# Side-chain edits in a minibinder for a bacterial dehydrogenase

The target is a bacterial FAD/FMN-containing dehydrogenase.

Target sequence: MKKIILLISLVFFAYAKQFHVGDKIGMFSLLDQFDVKHTIDKNIKTIIVSFEKQTGKDVNEFLNSKDPTFLKDHNAVFIANISGMPTIITKLFALPKMRDYKHKILLIYNDSDTRFKNVEGKSTLYKLENGVIKQIKFITKDDLEKVFK

Starting minibinder sequence: EIYTLREFLRMLKKENPEDYEILMEMIEKYMWDFEDILEALENDEEDPVLDRFLVDEEIMQQILKAVEEYRNQ

The two are predicted to dock like this:
């Protein structure tokens, strides 16, 4: 009985870690494409997360068209969840390509990080005020200009 | 020995075309935003990733192991 309850609690805890509107995001850190640690804190107003090849490409192309400081100027971060990518492809191709961009890309390597909602064919937008999630939207390429207006 | 990524890919295509094709399939399946690199490779054009990234013996063995694992899926 206690072992079964513990197992069920672990499963529910994993689901409960996913962010919802009204949640405090807390302070956490991710490495960028240069393995430099970046801390996400209550001052961040916008988070965009991409999980897929095409959605990530669309965000990268949008950001590459902007000033190198665009994300910083908007108190925003771009997170790429690349946990589905084989390690050698990441090391040999993905990271070198990401290092050629002018903007920072924060990386989730581990598929156990389930905090961010993933909808097929979309990137996920989080809008925050003082560390509290106010809005969650699933966005495409055509939405990106509107995100920062 | 140390190669650029371009040199490694060309050597692999020449010496082991089956492994090369599997690696290209893996890149196509998993890699974000690699189309300009592949175009530069095919057209013999300069590219920062192809020409600055260095592949040593350890990296080569990791590539060949990953290709073999992918083949056996």

All structures and outcomes described here are computed predictions, not laboratory measurements.

## 1. E35D

With E35D, the candidate is predicted to bind about as tightly as its parent, the starting sequence. Glu35, in the binder's third helix, forms a salt bridge with target Lys57, and the shorter aspartate keeps it. Either length of acid seems to serve, and the parent sequence stays as it is.

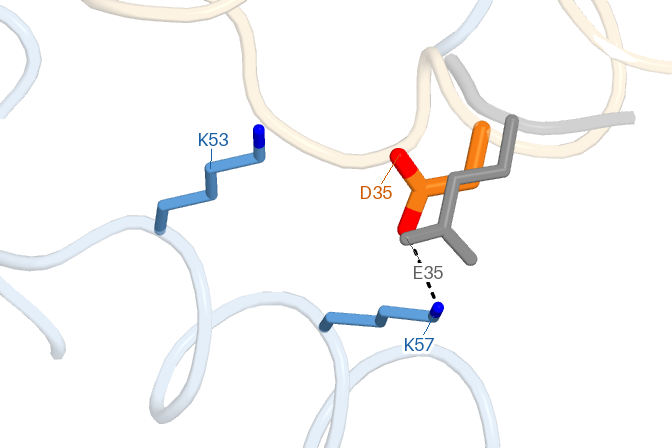
E35D beside target Lys53 and Lys57, with the old side chain in gray, the new one in orange and target residues in blue. Throughout, dashed lines are the polar contacts of just the one model drawn; the description keeps to bonds found in a majority of the models.

## 2. W32F

The W32F candidate is predicted to bind more weakly. Trp32 sits in a binder loop and contacts target Ser50 through Lys53, plus Gly56, Ala80 and Ile82. Phenylalanine is still aromatic, but its smaller ring may cover too little of that patch. The candidate has no reliable modelled placement to confirm this.

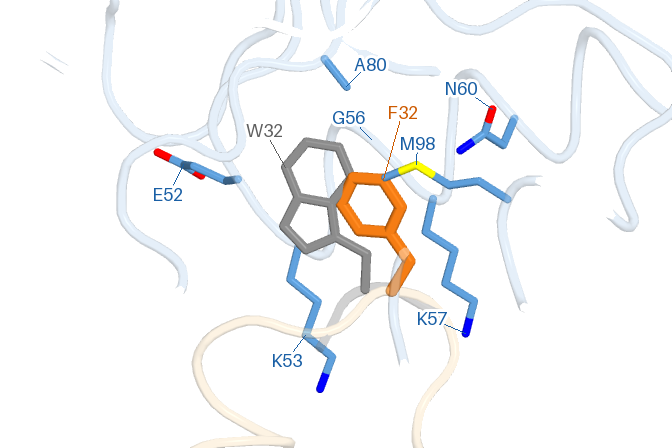
W32F among target residues including Lys53, Gly56, Ala80 and Met98.

## 3. W32P

W32P also weakens predicted binding, and leaves the binder's position on the target uncertain. Proline offers little of tryptophan's broad surface to the patch around target Lys53 and Gly56. It also restricts the backbone, which could distort the binder loop.

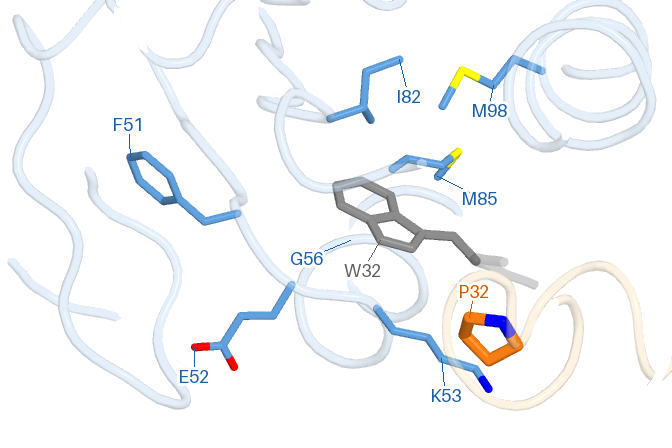
W32P laid onto the parent's pose, near target Phe51, Lys53, Gly56 and Ile82.

## 4. D36K

Reversing a charge with D36K gives a candidate expected to bind more weakly. In the parent sequence, Asp36 of the third helix makes a salt bridge with target Lys97. The new contacts are uncertain, but a lysine here would plausibly turn attraction into repulsion.

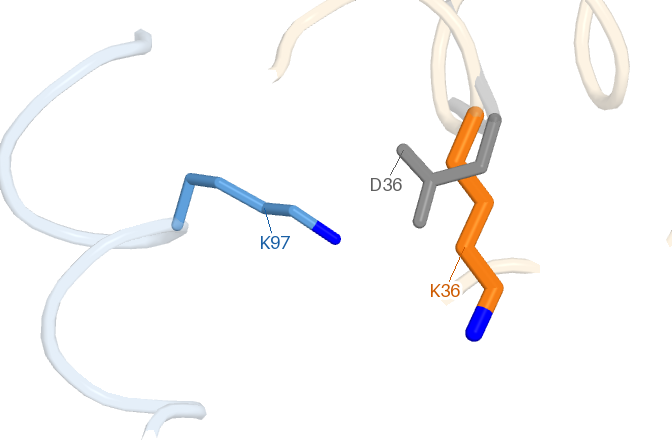
D36K shown with target Lys97.

## 5. I27L

I27L leaves predicted binding about the same. Ile27, in the binder's second helix, rests against target Phe93, and leucine keeps that contact while also reaching target Ile89. Binder Asp33 also no longer sits close to the like charge of target Glu61. Neither difference brings a clear benefit, so Ile27 stays.

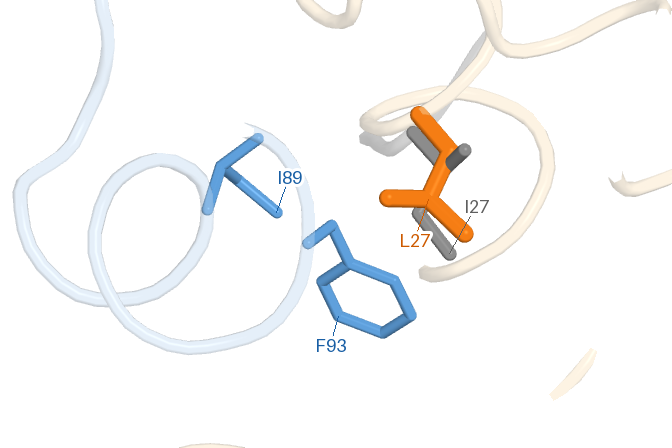
I27L next to target Ile89 and Phe93.

## 6. I63L

The same swap in the fifth helix, I63L, makes no real difference to predicted affinity. Both side chains lie against target Ile88 and Leu92, suggesting that this hydrophobic surface accepts either branching pattern. The edit is not carried forward.

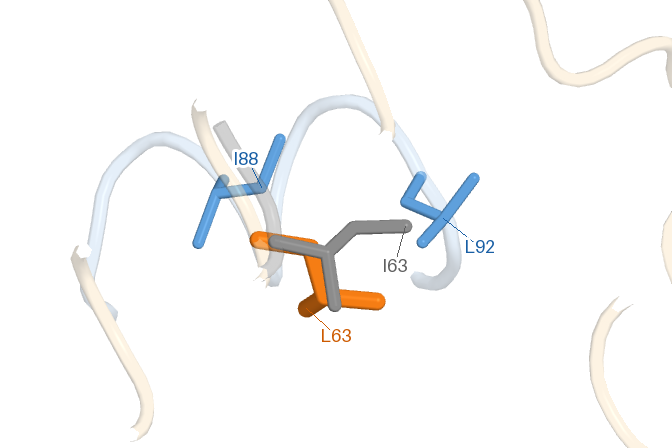
I63L alongside target Ile88 and Leu92.

## 7. D33N

With D33N, the binder is predicted to bind more weakly. Its loop residue Asp33 touches target Lys57 and Lys97 and hydrogen-bonds to target Tyr101. Asparagine has a similar shape but no charge, so attraction to the lysines may matter more than repulsion from nearby target Glu61. That reading is tentative, since this candidate cannot be placed with confidence.

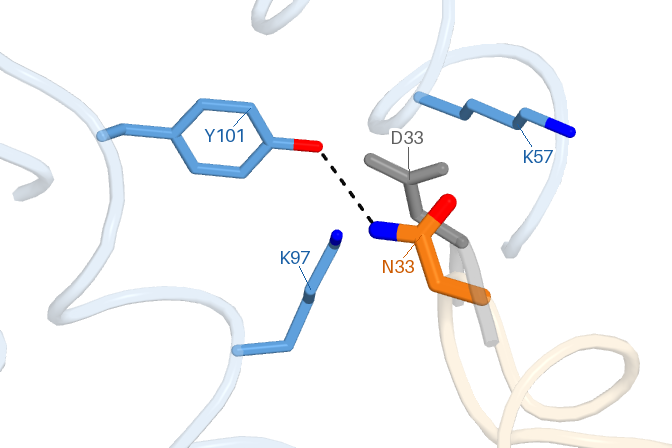
D33N with target Lys57, Lys97 and Tyr101.

## 8. W32R

Predicted binding is weaker with W32R, and no dependable arrangement of the complex emerges. Arginine is large, but it is flexible and positively charged. It is probably a poor substitute for the binder's flat tryptophan ring, especially beside target Lys53.

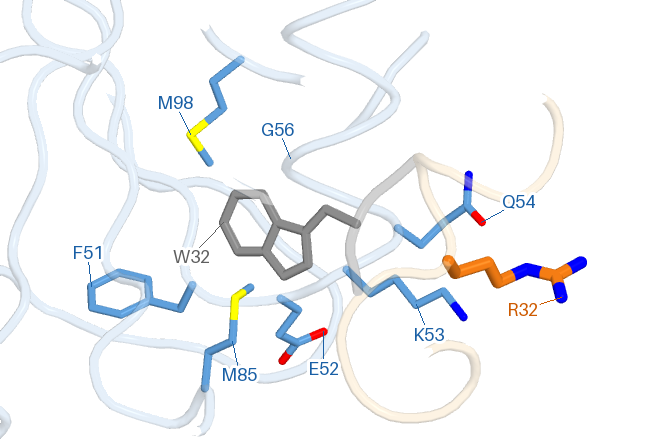
W32R laid onto the parent's pose, with target residues including Phe51, Lys53, Gly56 and Met98.

## 9. Q62E

Q62E is predicted to bind on a par with the parent sequence. Gln62, in the binder's fifth helix, hydrogen-bonds to target Lys91, and glutamate turns that link into a salt bridge. The cost of drawing a charge away from water may cancel the added attraction. Gln62 is retained.

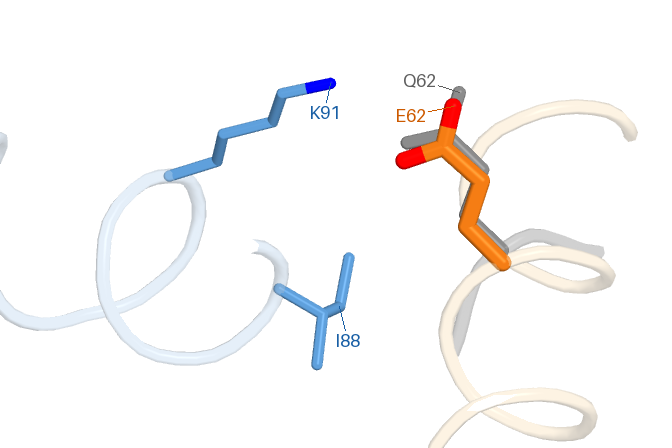
Q62E near target Ile88 and Lys91.

## 10. L23E

The L23E candidate is expected to bind more weakly. Leu23, in the binder's second helix, makes a hydrophobic contact with target Phe93. Where the glutamate ends up is unclear, but a charged group is likely to be unwelcome against that nonpolar side chain.

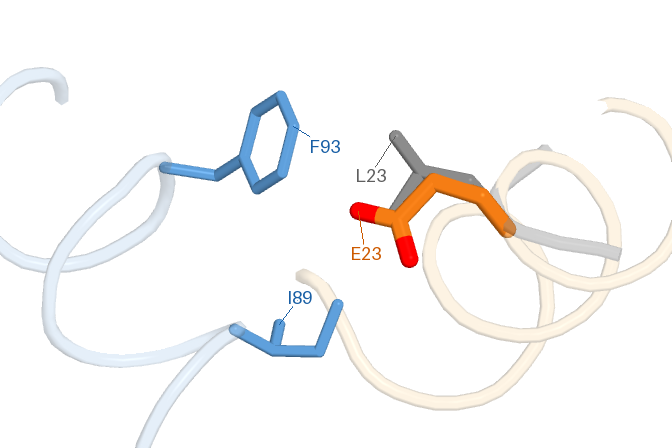
L23E with target Ile89 and Phe93.

## 11. Y30R

Y30R lowers predicted affinity. Tyr30, at the end of the binder's second helix, leans on target Pro86, and aromatic rings often pair well with proline. Arginine may be unable to reproduce that fit, although its modelled position is too uncertain to tell.

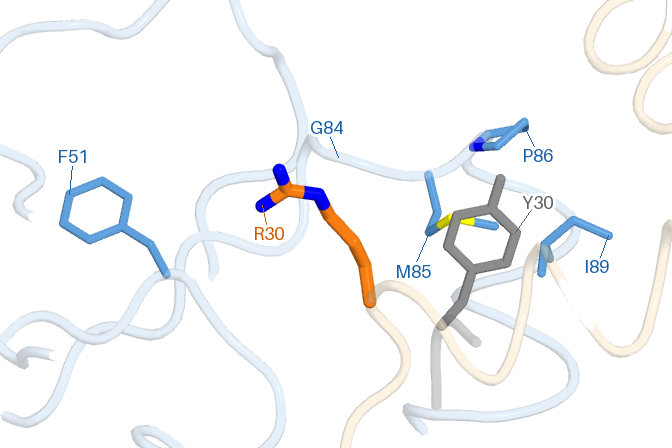
Y30R near target Gly84, Met85, Pro86 and Ile89.

## 12. F53V

With F53V, the candidate is predicted to bind far more tightly. This binder loop position contacts target Leu92 and Pro96 both before and after the edit, so the contacts alone do not explain the gain. One possibility is that phenylalanine crowds the site, while the compact valine stays hydrophobic and lets the surfaces settle together. This candidate becomes the parent sequence.

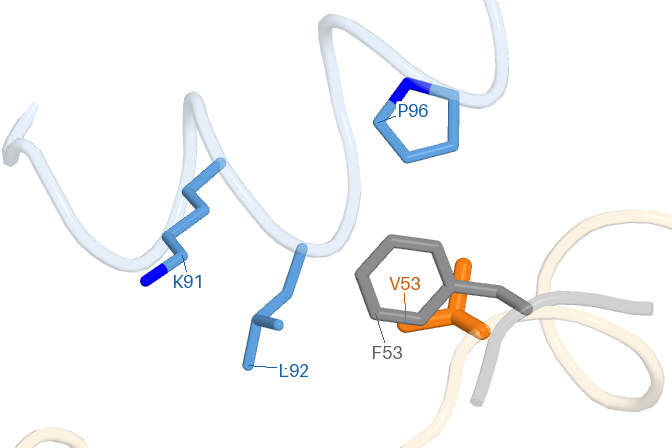
F53V beside target Lys91, Leu92 and Pro96.

## 13. E35Y

Added to the new parent sequence, E35Y weakens predicted binding. The salt bridge to target Lys57 disappears, and the tyrosine finds no consistent partner on the target. Binder Trp32 also loses touch with target Phe51. Since aspartate is tolerated at binder position 35, negative charge looks like the useful feature.

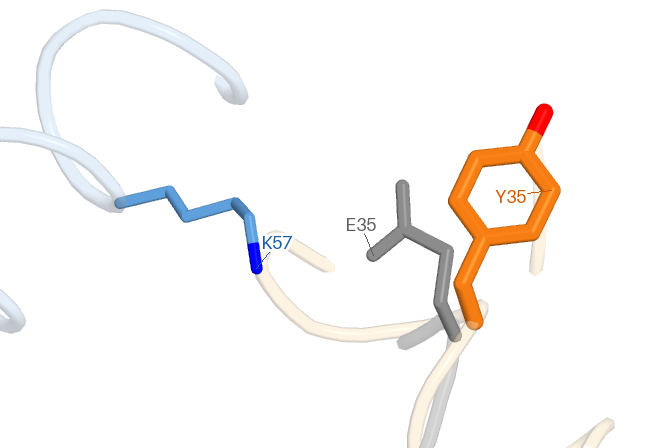
E35Y shown with target Lys57.

## 14. D36E

Predicted affinity holds steady with D36E. Glutamate preserves the salt bridge to target Lys97, and binder Asp33 picks up a hydrogen bond to target Asn60 without evident benefit. Taken with D36K, this suggests that the sign of the charge matters more than side-chain length. The parent sequence keeps Asp36.

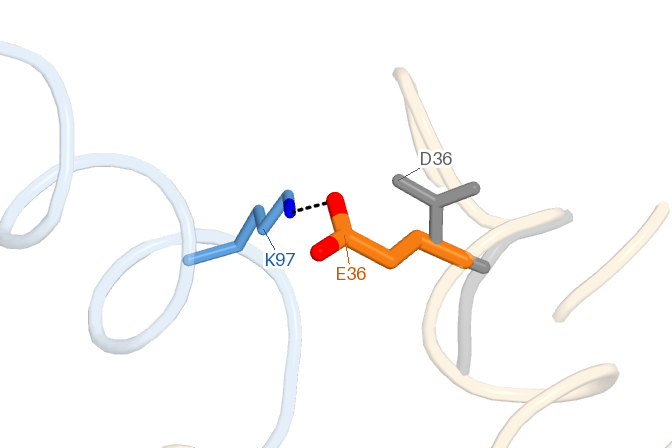
D36E next to target Lys97.

## 15. W32K

The W32K candidate is predicted to bind far more weakly. In place of tryptophan's broad footprint, lysine touches only target Lys53 and Gln54. Neighboring binder residues lose contacts too: Met31 with target Lys97, Asp33 with target Tyr101, and Glu35 with target Lys57.

Binder Lys29 gains a backbone hydrogen bond to target Lys53, and binder Met31 reaches target Ile89, but these do not compensate. The tryptophan appears to hold its whole loop in position.

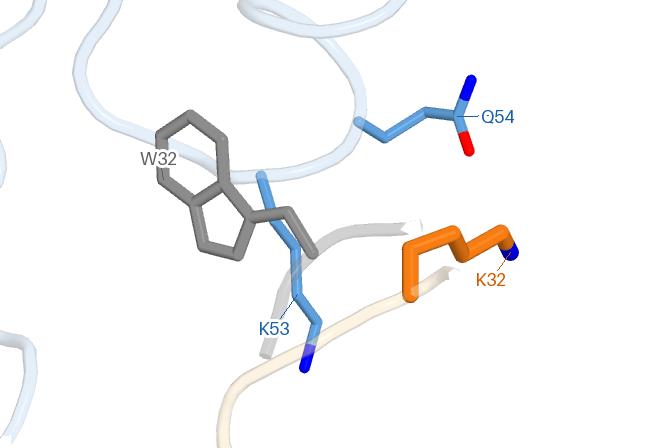
W32K with target Lys53 and Gln54, the parent binder laid onto the candidate's pose.

## 16. V49T

V49T has little effect on predicted binding. Val49, in the binder's fourth helix, meets target Phe93, Pro96 and Lys97 in the current parent sequence. Threonine, similar in shape but more polar, keeps only the Pro96 contact, which suggests that the others contribute little. Val49 remains.

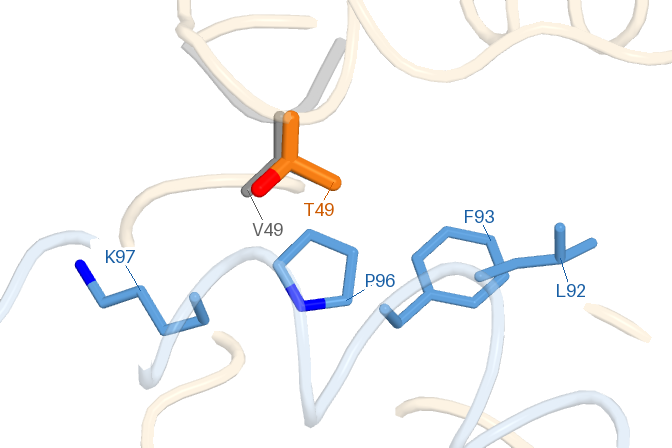
V49T among target Leu92, Phe93, Pro96 and Lys97.

## 17. D33V

With D33V, binding is expected to be weaker. Valine still touches target Lys97, but gives up the contact with target Lys57 and the hydrogen bond to target Tyr101. Binder Met31 trades target Lys97 for Met85, Ile89 and Ala94, while binder Trp32 loses target Ser50 and Phe51. Both neutral replacements for Asp33 fall short, pointing to a need for its carboxylate.

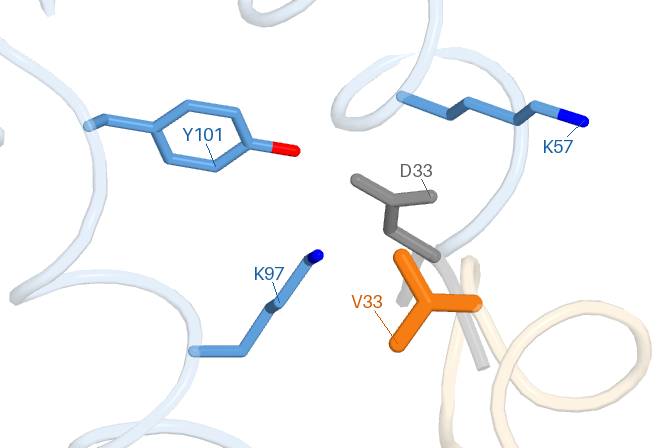
D33V alongside target Lys57, Lys97 and Tyr101.

## 18. M31V

The M31V candidate is predicted to bind more tightly. In the parent sequence, loop residue Met31 touches target Phe93 and Lys97, and valine keeps only Phe93.

The larger change is next door. Binder Trp32 leaves target Ser50, Phe51 and Glu52, meets target Lys57 and Asn60, and gains a hydrogen bond to the backbone of target Lys53. A shorter, branched neighbor may let the tryptophan find a better seat. The edit is kept.

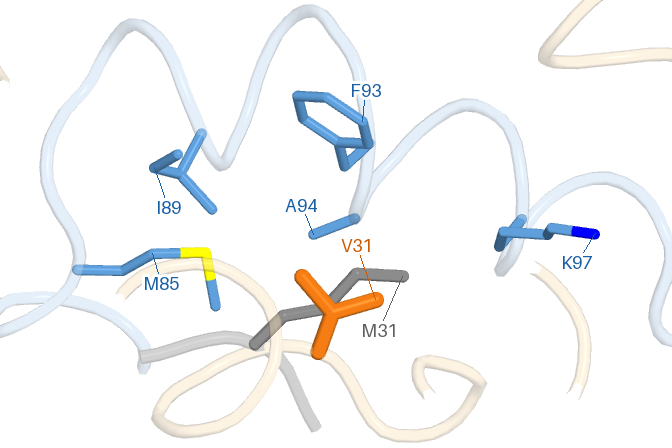
M31V with target Met85, Ile89, Phe93, Ala94 and Lys97.

## The best design and what the target favors

The best design in the series is F53V+M31V. It is predicted to bind far more tightly than the starting sequence, and its interface is modelled with confidence.

Final sequence: EIYTLREFLRMLKKENPEDYEILMEMIEKYVWDFEDILEALENDEEDPVLDRVLVDEEIMQQILKAVEEYRNQ

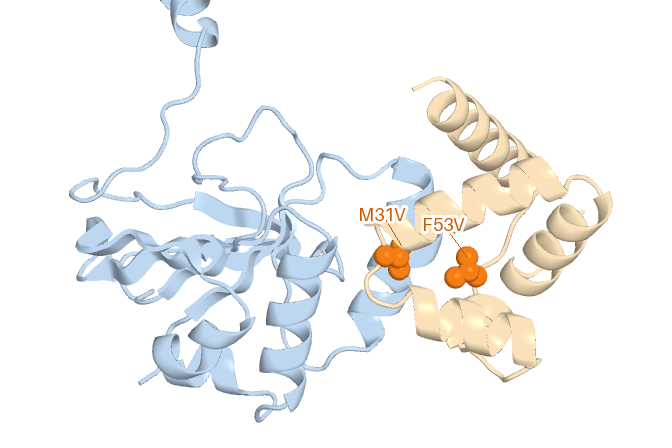
The final complex, with the target in pale blue, the binder in pale orange and the side chains changed by F53V+M31V as orange spheres.

The predictions favor an interface built around binder Trp32. In the final model it contacts target Lys53, Gly56, Lys57, Asn60, Phe78, Met98 and Ile105, combining a broad ring surface with a hydrogen bond. Phenylalanine, proline, arginine and lysine all weaken predicted binding.

Beside it, the favored side chains are acidic, matching the target's lysines. Binder position 33 does best with aspartate, while positions 35 and 36 accept either acid. In the final model, however, the salt bridge to target Lys97 comes from binder Asp47 rather than Asp36.

The target surface from Pro86 to Pro96 favors largely nonpolar partners, including binder Leu23 and Tyr30, and isoleucine or leucine at binder positions 27 and 63. At binder positions 31 and 53, compact valine is preferred to the bulkier starting residues, most strongly at 53. Binder positions 49 and 62 tolerate the modest changes tried.

On these predictions, a design should avoid replacing Trp32, neutralizing or reversing the nearby acids, putting charge against target Phe93 or Pro86, and assuming that a larger hydrophobic side chain fits better.